Engineer: The target is a 2Fe-2S ferredoxin-type domain-containing protein from Alphaproteobacteria: MVWIEFVTPSGDVRRVEASEGESLMQAAVRHQVEGIEAACGGSMSCGTCHAWISEPWSAALPQPEEGERSILDFGVHIRPQSRLTCQIQVSAALDGARIEVPPSQS

The starting binder is a nanobody, numbered sequentially along its chain: QVQLQESGGGLVQAGGSLRLSCAASGSSFEIVASGWYRQAPGKQRELVAAINSLGFTIYANSVKGRFTISRDNAANTVYLQMNSLKPEDTAVYYCNVFVRRGYSLTTEYWGQGTQVTVSS

Predicted structure:
């Protein structure tokens, strides 16, 4: 069992229970986290599952692959810690992670 | 409320060792994640090492193999063992913790910093 804290655009924090093996996007959508649109359902064609992964958890993740990086390059509110949450599997390394949802996806 | 007490800094010769401690005190809390950051004069603060409640660790490349982060859950204390110290390790080191109480959301706390000076 992994606990994730999503910080919504309004400033509210949503603590969700996530299962190892599901994506961060799946956990966010299942708990109706504000601001994660997931328009393409995680197919990595839209970029609407974008979030900022807070330190130190961002340092525990593999670097984004070229496909993810390409989509992020055309996104809005991009920061060094920007990731597509559909590409991040929940794991023990992410227990307690703080995930910030940008003000908009587009 | 949580209070952080940092200790273990000081002056050491190159090649020496120091052990930094960060003790969190207060009632009814759990440290979810913690780490050590450092900031040298004129440079940005950087992550040195981090550890979460499950024991997963992260290290900056510059310190891998020389530094070890650990935690003692019973003492609510996070340690940074620094071996084979170099002059470029000279910085103010800051403890950072994320604390949770029951169903409360996590709260981030920072220590006041401890000076580490490595002489050649």
């Amino acid at each position: 069992m992994v606990w994730i804290e999503f910080v919504t655009p309004s400033g509210d924090v949503r603590r969700v229970e996530a299962s190892e093996g599901e994506s961060l996007m799946q956990a966010a959508v299942r708990h109706q986290v504000e601001g994660i649109e997931a328009a393409c359902g995680g197919s990595m064609s839209c970029g609407t599952c974008h979030a900022w992964i807070s330190e130190p958890w961002s340092a525990a993740l593999p670097q984004p692959e070229e496909g993810e990086r390409s989509i992020l390059d055309f996104g809005v509110h991009i920061r060094p810690q920007s990731r597509l949450t559909c590409q991040i599997q929940v794991s023990a390394a992410l227990d307690g992670a703080r995930i910030e949802v940008p003000p908009s996806q587009s | 409320q949580v209070q952080l007490q940092e200790s273990g800094g000081g002056l050491v010769q190159a090649g020496g060792s120091l052990r930094l401690s960060c003790a969190a005190s207060g009632s009814s809390f759990e440290i979810v994640a913690s780490g050590w950051y450092r900031q040298a004069p004129g440079k940005q603060r950087e992550l040195v090492a981090a550890i979460n409640s499950l024991g997963f660790t992260i290290y900056a490349n510059s310190v891998k193999g020389r530094f070890t982060i650990s935690r003692d859950n019973a003492a609510n204390t996070v340690y940074l063992q620094m071996n084979s110290l170099k002059p470029e390790d000279t910085a103010v080191y800051y403890c950072n913790v994320f604390v949770r109480r029951g169903y409360s959301l996590t709260t981030e706390y920072w220590g006041q910093g401890t000076q580490v000076t490595v002489s050649s």

Analyst: All structures and binding effects here are computed, and experiments would be needed to confirm them.

Engineer: What does V32L/S53R/F56Y/T107D do? Binder Val32 and Phe56 rest on target Gly96 and Ala93, Ser53 hydrogen-bonds to target Asp95, and Thr107 grazes target Arg98.

Analyst: It is expected to reduce affinity. No reliable binding mode emerges, so although the new charges look complementary to the target, the contacts cannot show which mutation hurts.

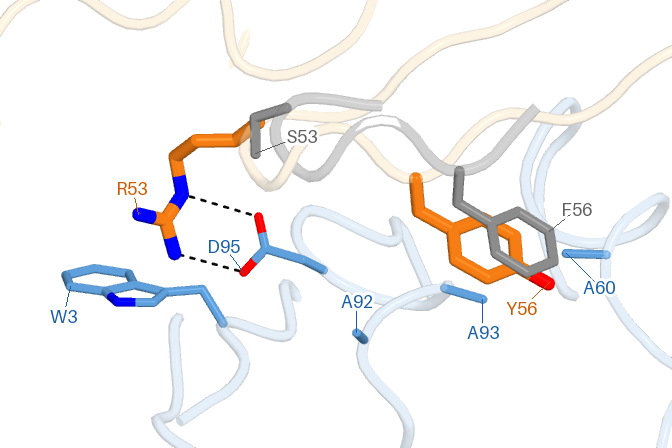
F56Y and S53R near target Ala92, Ala93 and Asp95, with old side chains gray, new ones orange and target residues blue. Here and below, any dashes link polar atoms that lie close in one sampled model; the text counts only contacts that most of the models share.

Engineer: And R100K? Binder Arg100, in CDR3, sits near another positive charge, target Arg15.

Analyst: Affinity is expected to fall, and the mutant cannot be placed with confidence. Lysine keeps the like charge, though that doesn't explain why it fares worse than arginine.

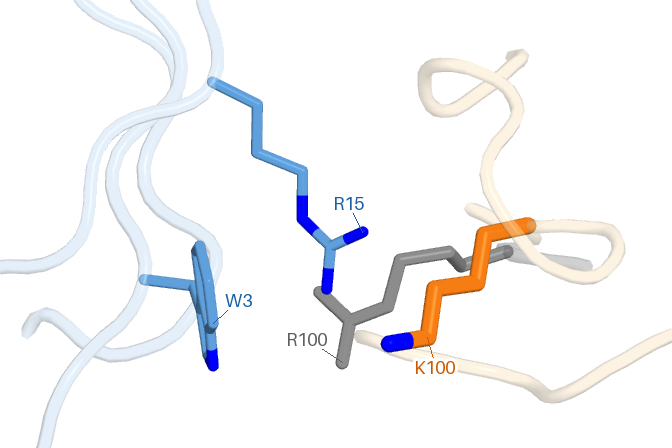
R100K beside target Trp3 and Arg15.

Engineer: What about A33I/F56Y? Ala33 in CDR1 touches target Trp57, and Phe56 in CDR2 touches target Ala93.

Analyst: The pair is expected to enhance affinity, and this mutant becomes the parent. Ile33 reaches target Pro56 as well as Trp57, and Tyr56 covers target Ala92 and Ala93. Broader nonpolar contact with these helices may outweigh binder Ser53 and Leu54 losing hold of target Asp95.

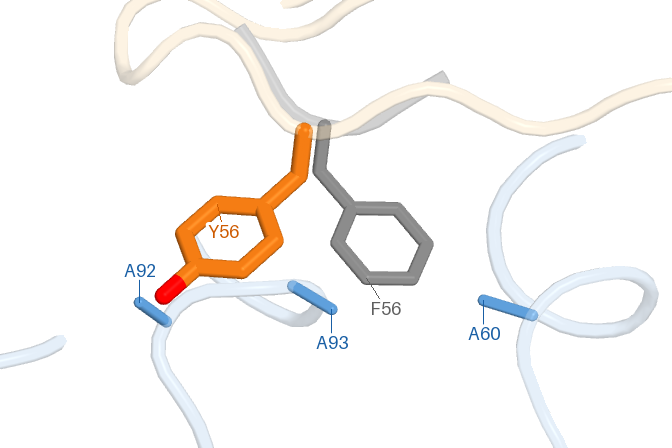
F56Y with target Ala60, Ala92 and Ala93.

Engineer: How does V32L/F98Y compare? Binder Val32 lies against target Gly96, and Phe98 in CDR3 against target Trp57.

Analyst: It is expected to reduce affinity. Tyr98 hydrogen-bonds to the backbone of target Glu55 and meets target Pro56 and Trp57, but Leu32 only skims Gly96. A poorer fit there, or the cost of burying a hydroxyl, could be responsible.

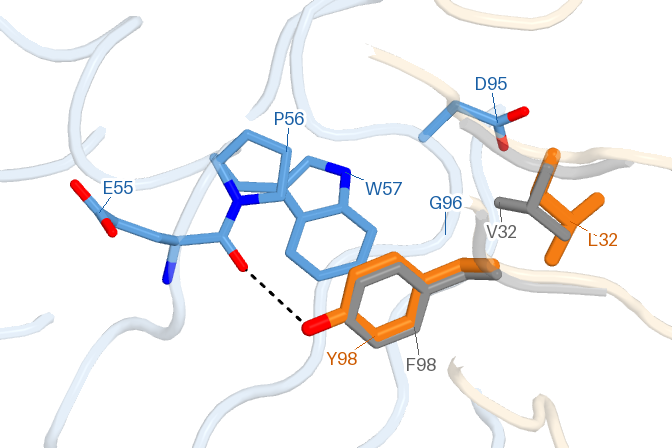
F98Y and V32L among target Glu55, Pro56, Trp57 and Gly96.

Engineer: What happens with I33L, where the binder's isoleucine sits on target Pro56 and Trp57?

Analyst: A large reduction in affinity is expected, with no dependable pose. The two side chains are similarly hydrophobic but branch differently, so shape probably matters here.

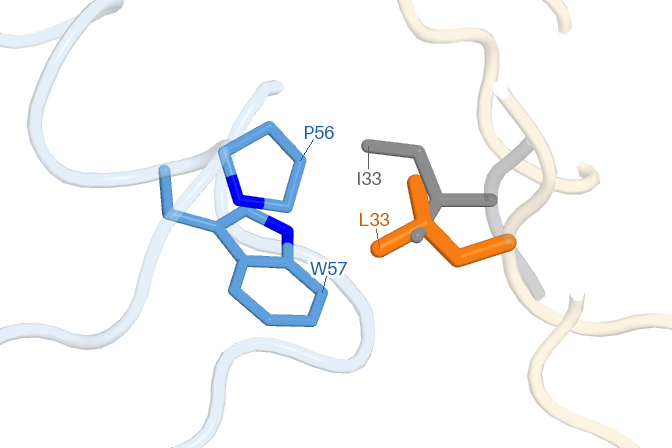
I33L next to target Pro56 and Trp57.

Engineer: Take N52D/Y56L/G102L/L105V. In CDR2, Asn52 hydrogen-bonds to the backbone of target Ala92, and Tyr56 covers Ala92 and Ala93. In CDR3, Gly102 brushes target Arg15 and Leu105 contacts target Val13.

Analyst: Together they are expected to reduce affinity sharply. The binding mode is uncertain. Aspartate might disrupt the backbone hydrogen bond, but no single mutation can be blamed.

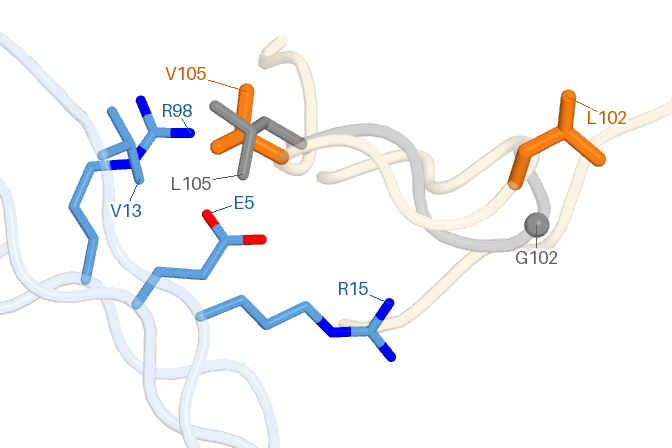
L105V and G102L, overlaid on the parent's pose, near target Glu5, Val13, Arg15 and Arg98.

Engineer: And Y103N? Tyr103 in CDR3 only just reaches target Arg15.

Analyst: Expected affinity is about the same, so the parent stays. Asn103 forms a backbone hydrogen bond with Arg15, which apparently adds little.

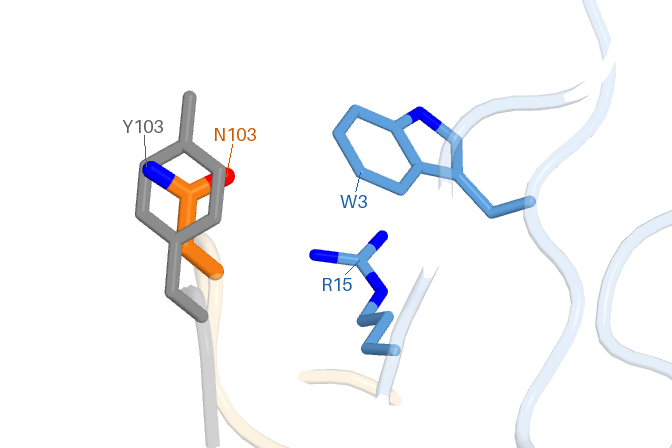
Y103N beside target Trp3 and Arg15.

Engineer: What does L105D do to the binder's contact with target Val13?

Analyst: The mutation is expected to reduce affinity. Asp105 still lies against Val13, but a carboxylate is costly to strip of water and probably suits that nonpolar neighbor poorly.

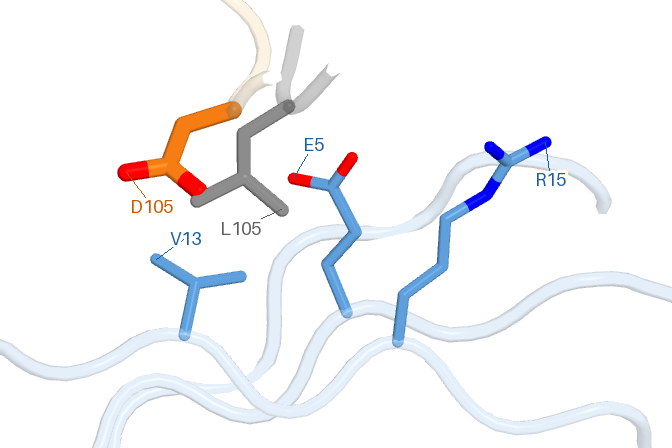
L105D with target Glu5, Val13 and Arg15.

Engineer: How about A50M/R100T? Ala50 in CDR2 touches target Pro56, and binder Arg100 lies against target Arg15 despite their like charges.

Analyst: Affinity is expected to drop greatly, and no convincing complex emerges. Methionine may crowd Pro56, or threonine may give up useful contact with Arg15.

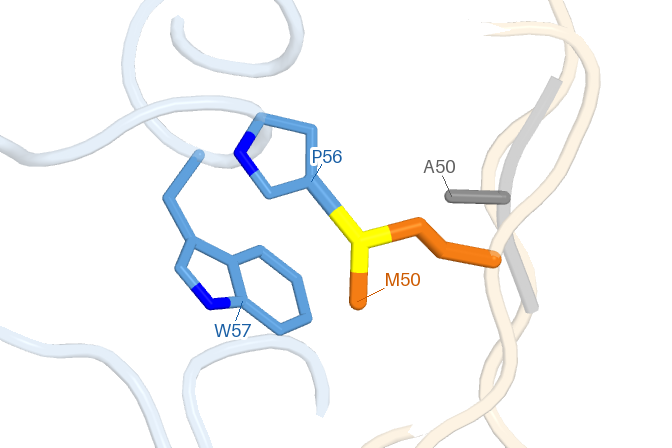
A50M near target Pro56 and Trp57.

Engineer: And L54T/S104E? Leu54 in CDR2 rests on target Ala92, while Ser104 in CDR3 grazes target Arg15.

Analyst: Little change in affinity is expected, and neither mutation is kept. Thr54 loosens its contact with Ala92, and Glu104 hardly engages Arg15. Elsewhere, binder Tyr56 reaches target Ala60 and binder Arg100 forms a salt bridge with target Asp95, so gains and losses may cancel.

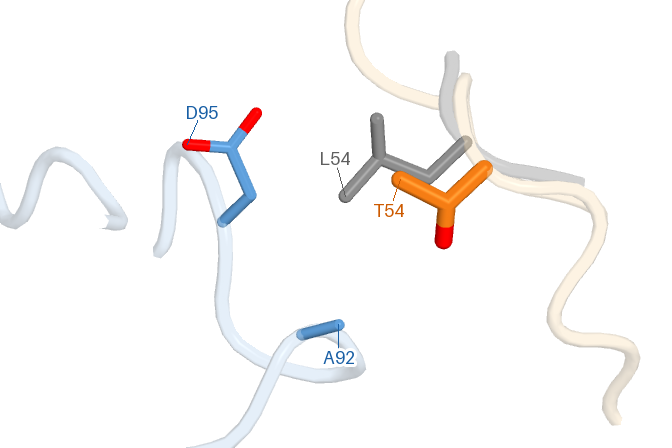
L54T beside target Ala92 and Asp95.

Engineer: What of the reversion Y56F? The binder's tyrosine covers target Ala92 and Ala93.

Analyst: It is expected to leave affinity essentially unchanged, and the parent keeps tyrosine. Phenylalanine covers both alanines too, so the hydroxyl seems dispensable. This mutant differs from the start only by A33I, which points to Ile33 as the source of the earlier gain.

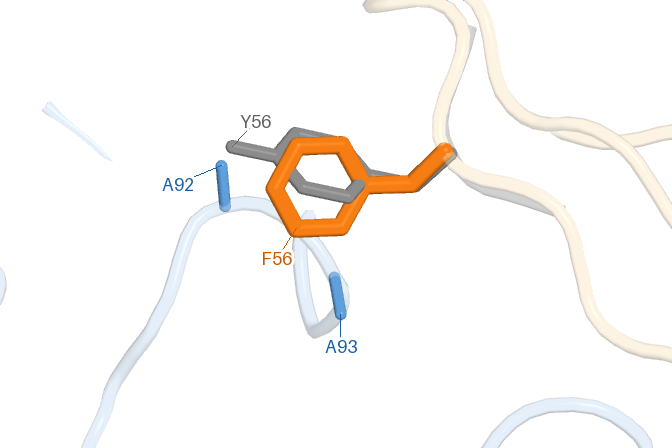
Y56F against target Ala92 and Ala93.

Engineer: Consider A50F/T106K. Binder Ala50 meets target Pro56. Thr106 in CDR3 makes backbone and side-chain hydrogen bonds with target Glu5 and Arg98, and also leans on Glu5.

Analyst: This mutant is expected to reduce affinity severely and has no trustworthy pose. Phenylalanine may be too bulky beside Pro56, while lysine could disturb the hydrogen bonds and repel Arg98.

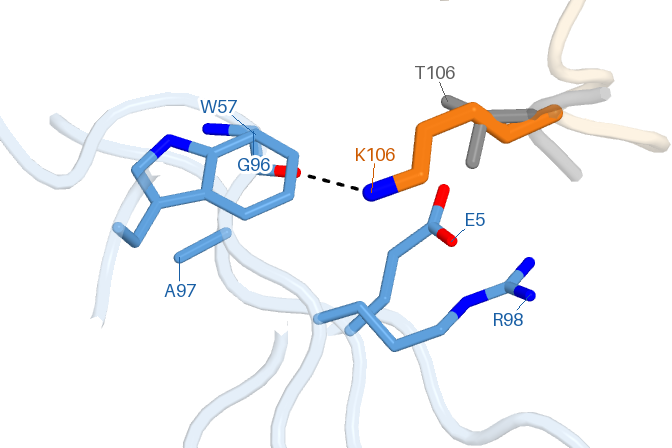
T106K among target Glu5, Trp57 and Arg98.

Engineer: What about E30R/I33A/Y103D/T106S? Glu30 in CDR1 has no stable target contact. Binder Ile33 sits on target Pro56 and Trp57, Tyr103 brushes target Arg15, and Thr106 bonds to target Glu5 and Arg98.

Analyst: Reduced affinity is expected. Arg30 and Asp103 make no lasting contact, and Ser106 keeps the hydrogen bonds but not the packing against Glu5. Ala33 loses Pro56, a plausible cause, even though binder Asn52 gains a bond to the backbone of target Ala93, and Ser53 and Leu54 recover target Asp95.

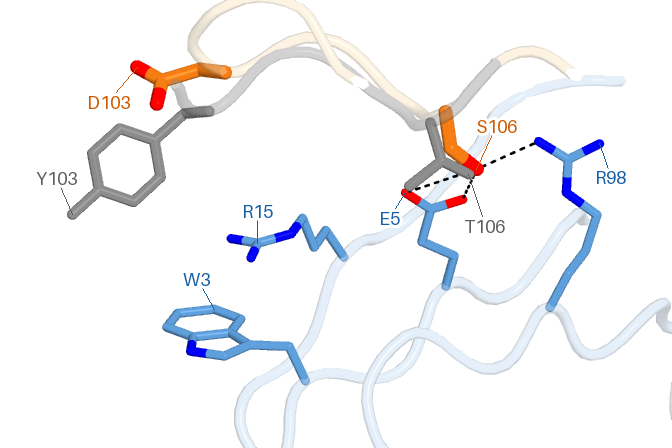
T106S and Y103D with target Trp3, Glu5, Arg15 and Arg98.

Engineer: And Y103A, which removes the binder ring that skims target Arg15?

Analyst: Affinity is expected to hold roughly steady, and the parent stands. Alanine touches Arg15 just as lightly, suggesting that the ring contributes little.

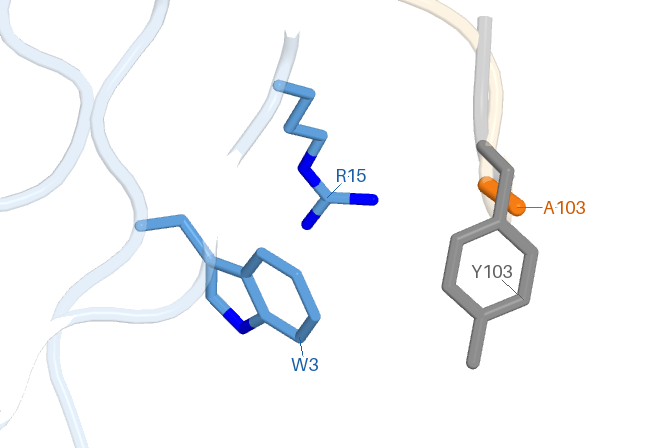
Y103A near target Trp3 and Arg15.

Engineer: How does Y56V/F98G fare? Binder Tyr56 covers target Ala92 and Ala93, and binder Phe98 lies on target Trp57.

Analyst: It is expected to reduce affinity. Valine still meets both alanines, but glycine loses Trp57, the likelier cause. Binder Thr106 also loses its packing against target Glu5 and a hydrogen bond to target Arg98. New contacts from binder Ser53 and Leu54 to target Asp95, and from binder Ile58 to target Pro56, apparently don't compensate.

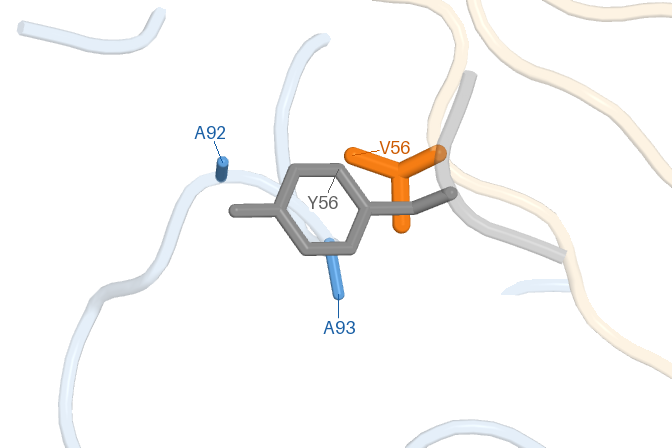
Y56V beside target Ala92 and Ala93.

Engineer: What does R100Y do? The binder's arginine presses against the positively charged target Arg15.

Analyst: It is expected to enhance affinity and is carried into the new parent. Tyr100 lies against Arg15, and binder Ser53 and Leu54 regain target Asp95. The neutral ring probably relieves repulsion while offering the arginine a broad surface, possibly a cation–pi interaction. Lysine and threonine offer no such ring.

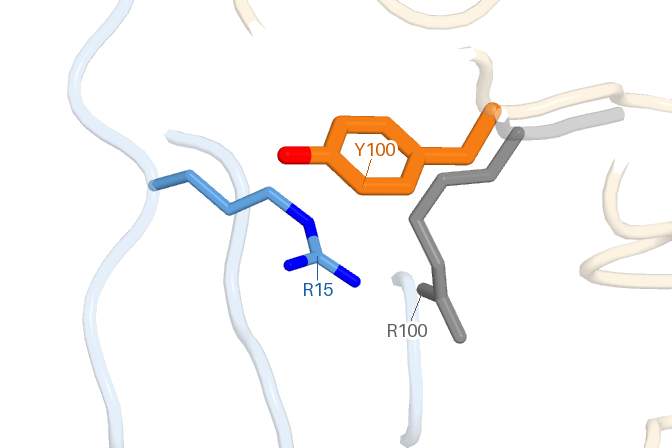
R100Y with target Arg15.

Engineer: And F98W/Y103E/L105P/T106S? In this parent, Phe98 touches target Pro56 and Trp57, and Tyr103 has no consistent partner. Leu105 contacts target Glu5, Val13 and Arg98, and Thr106 bonds to target Glu5 and Arg98.

Analyst: Enhanced affinity is expected, so all four enter the parent. Trp98 spans target Trp57 and Arg98, Glu103 stays free, and Pro105 retains Val13. Ser106 keeps both backbone bonds and the side-chain bond to Glu5, while binder Ser104 gains its own bond to Glu5. The larger ring and a proline-stiffened loop may both help, but their contributions can't be separated.

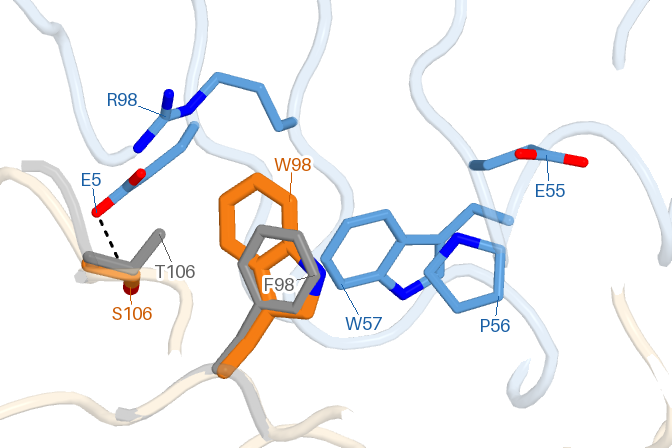
T106S and F98W among target Glu5, Pro56, Trp57 and Arg98.

Engineer: What about V32L/S53G/I58L/S104T? Binder Val32 touches target Gly96, Ser53 bonds to target Asp95, and Ile58 rests on target Ala59 and Ala60. Binder Ser104 bonds to target Glu5 and touches Val13.

Analyst: No appreciable change in affinity is expected, so the parent is retained. Leu32 only skims target Arg15, Asp95 and Gly96, and Gly53 loses contact. Leu58 keeps both alanines, while Thr104 gives up Glu5 but meets Val13 and Arg15. Added packing may offset the lost hydrogen bonds.

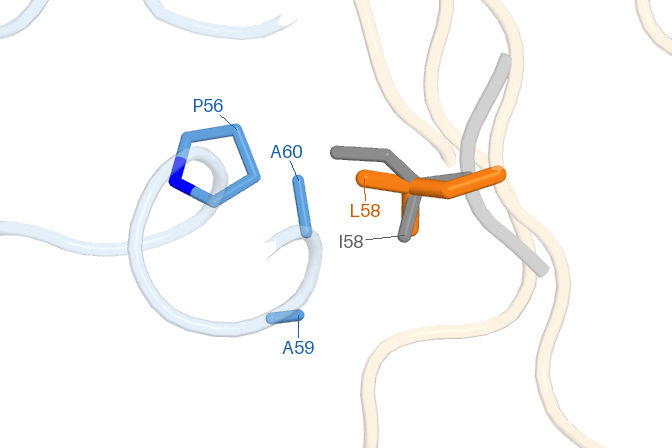
I58L near target Pro56, Ala59 and Ala60.

Engineer: Which design comes out best overall?

Analyst: The one carrying A33I/F56Y/F98W/R100Y/Y103E/L105P/T106S. These mutations are expected to enhance affinity greatly over the start, and the interface is confidently modelled. Its sequence is: QVQLQESGGGLVQAGGSLRLSCAASGSSFEIVISGWYRQAPGKQRELVAAINSLGYTIYANSVKGRFTISRDNAANTVYLQMNSLKPEDTAVYYCNVWVYRGESPSTEYWGQGTQVTVSS

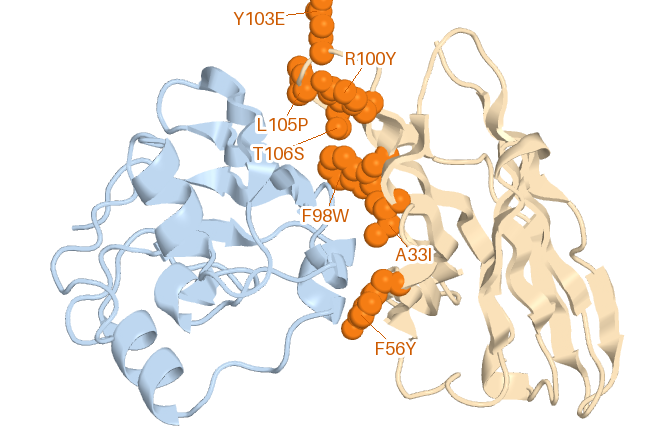
The whole final complex, with the target pale blue, the binder pale orange and side chains that differ from the start as orange spheres.

Engineer: What does this target want from a binder?

Analyst: The predictions favor well-fitted nonpolar packing around target Pro56 and Trp57: isoleucine at binder position 33 and a large aromatic at 98, supported by binder Leu47 and Ala50. Opposite target Arg15, they favor a neutral aromatic at position 100.

In the best model, CDR3 places small hydroxyl side chains at 104 and 106 against target Glu5, and a nonpolar residue at 105 on target Val13. CDR2 covers the target's helical alanines with Leu54, Tyr56 and Ile58, while its Asn52 and Ser53 hydrogen-bond to target Ala92 and Asp95. Binder position 103 is tolerant, and 56 accepts phenylalanine or tyrosine.

The predictions argue against leucine at binder position 33, positive charge at 100 and aspartate at 105. Bulk at 50, glycine at 98 and lysine at 106 also look unfavorable, although each appears only alongside another mutation.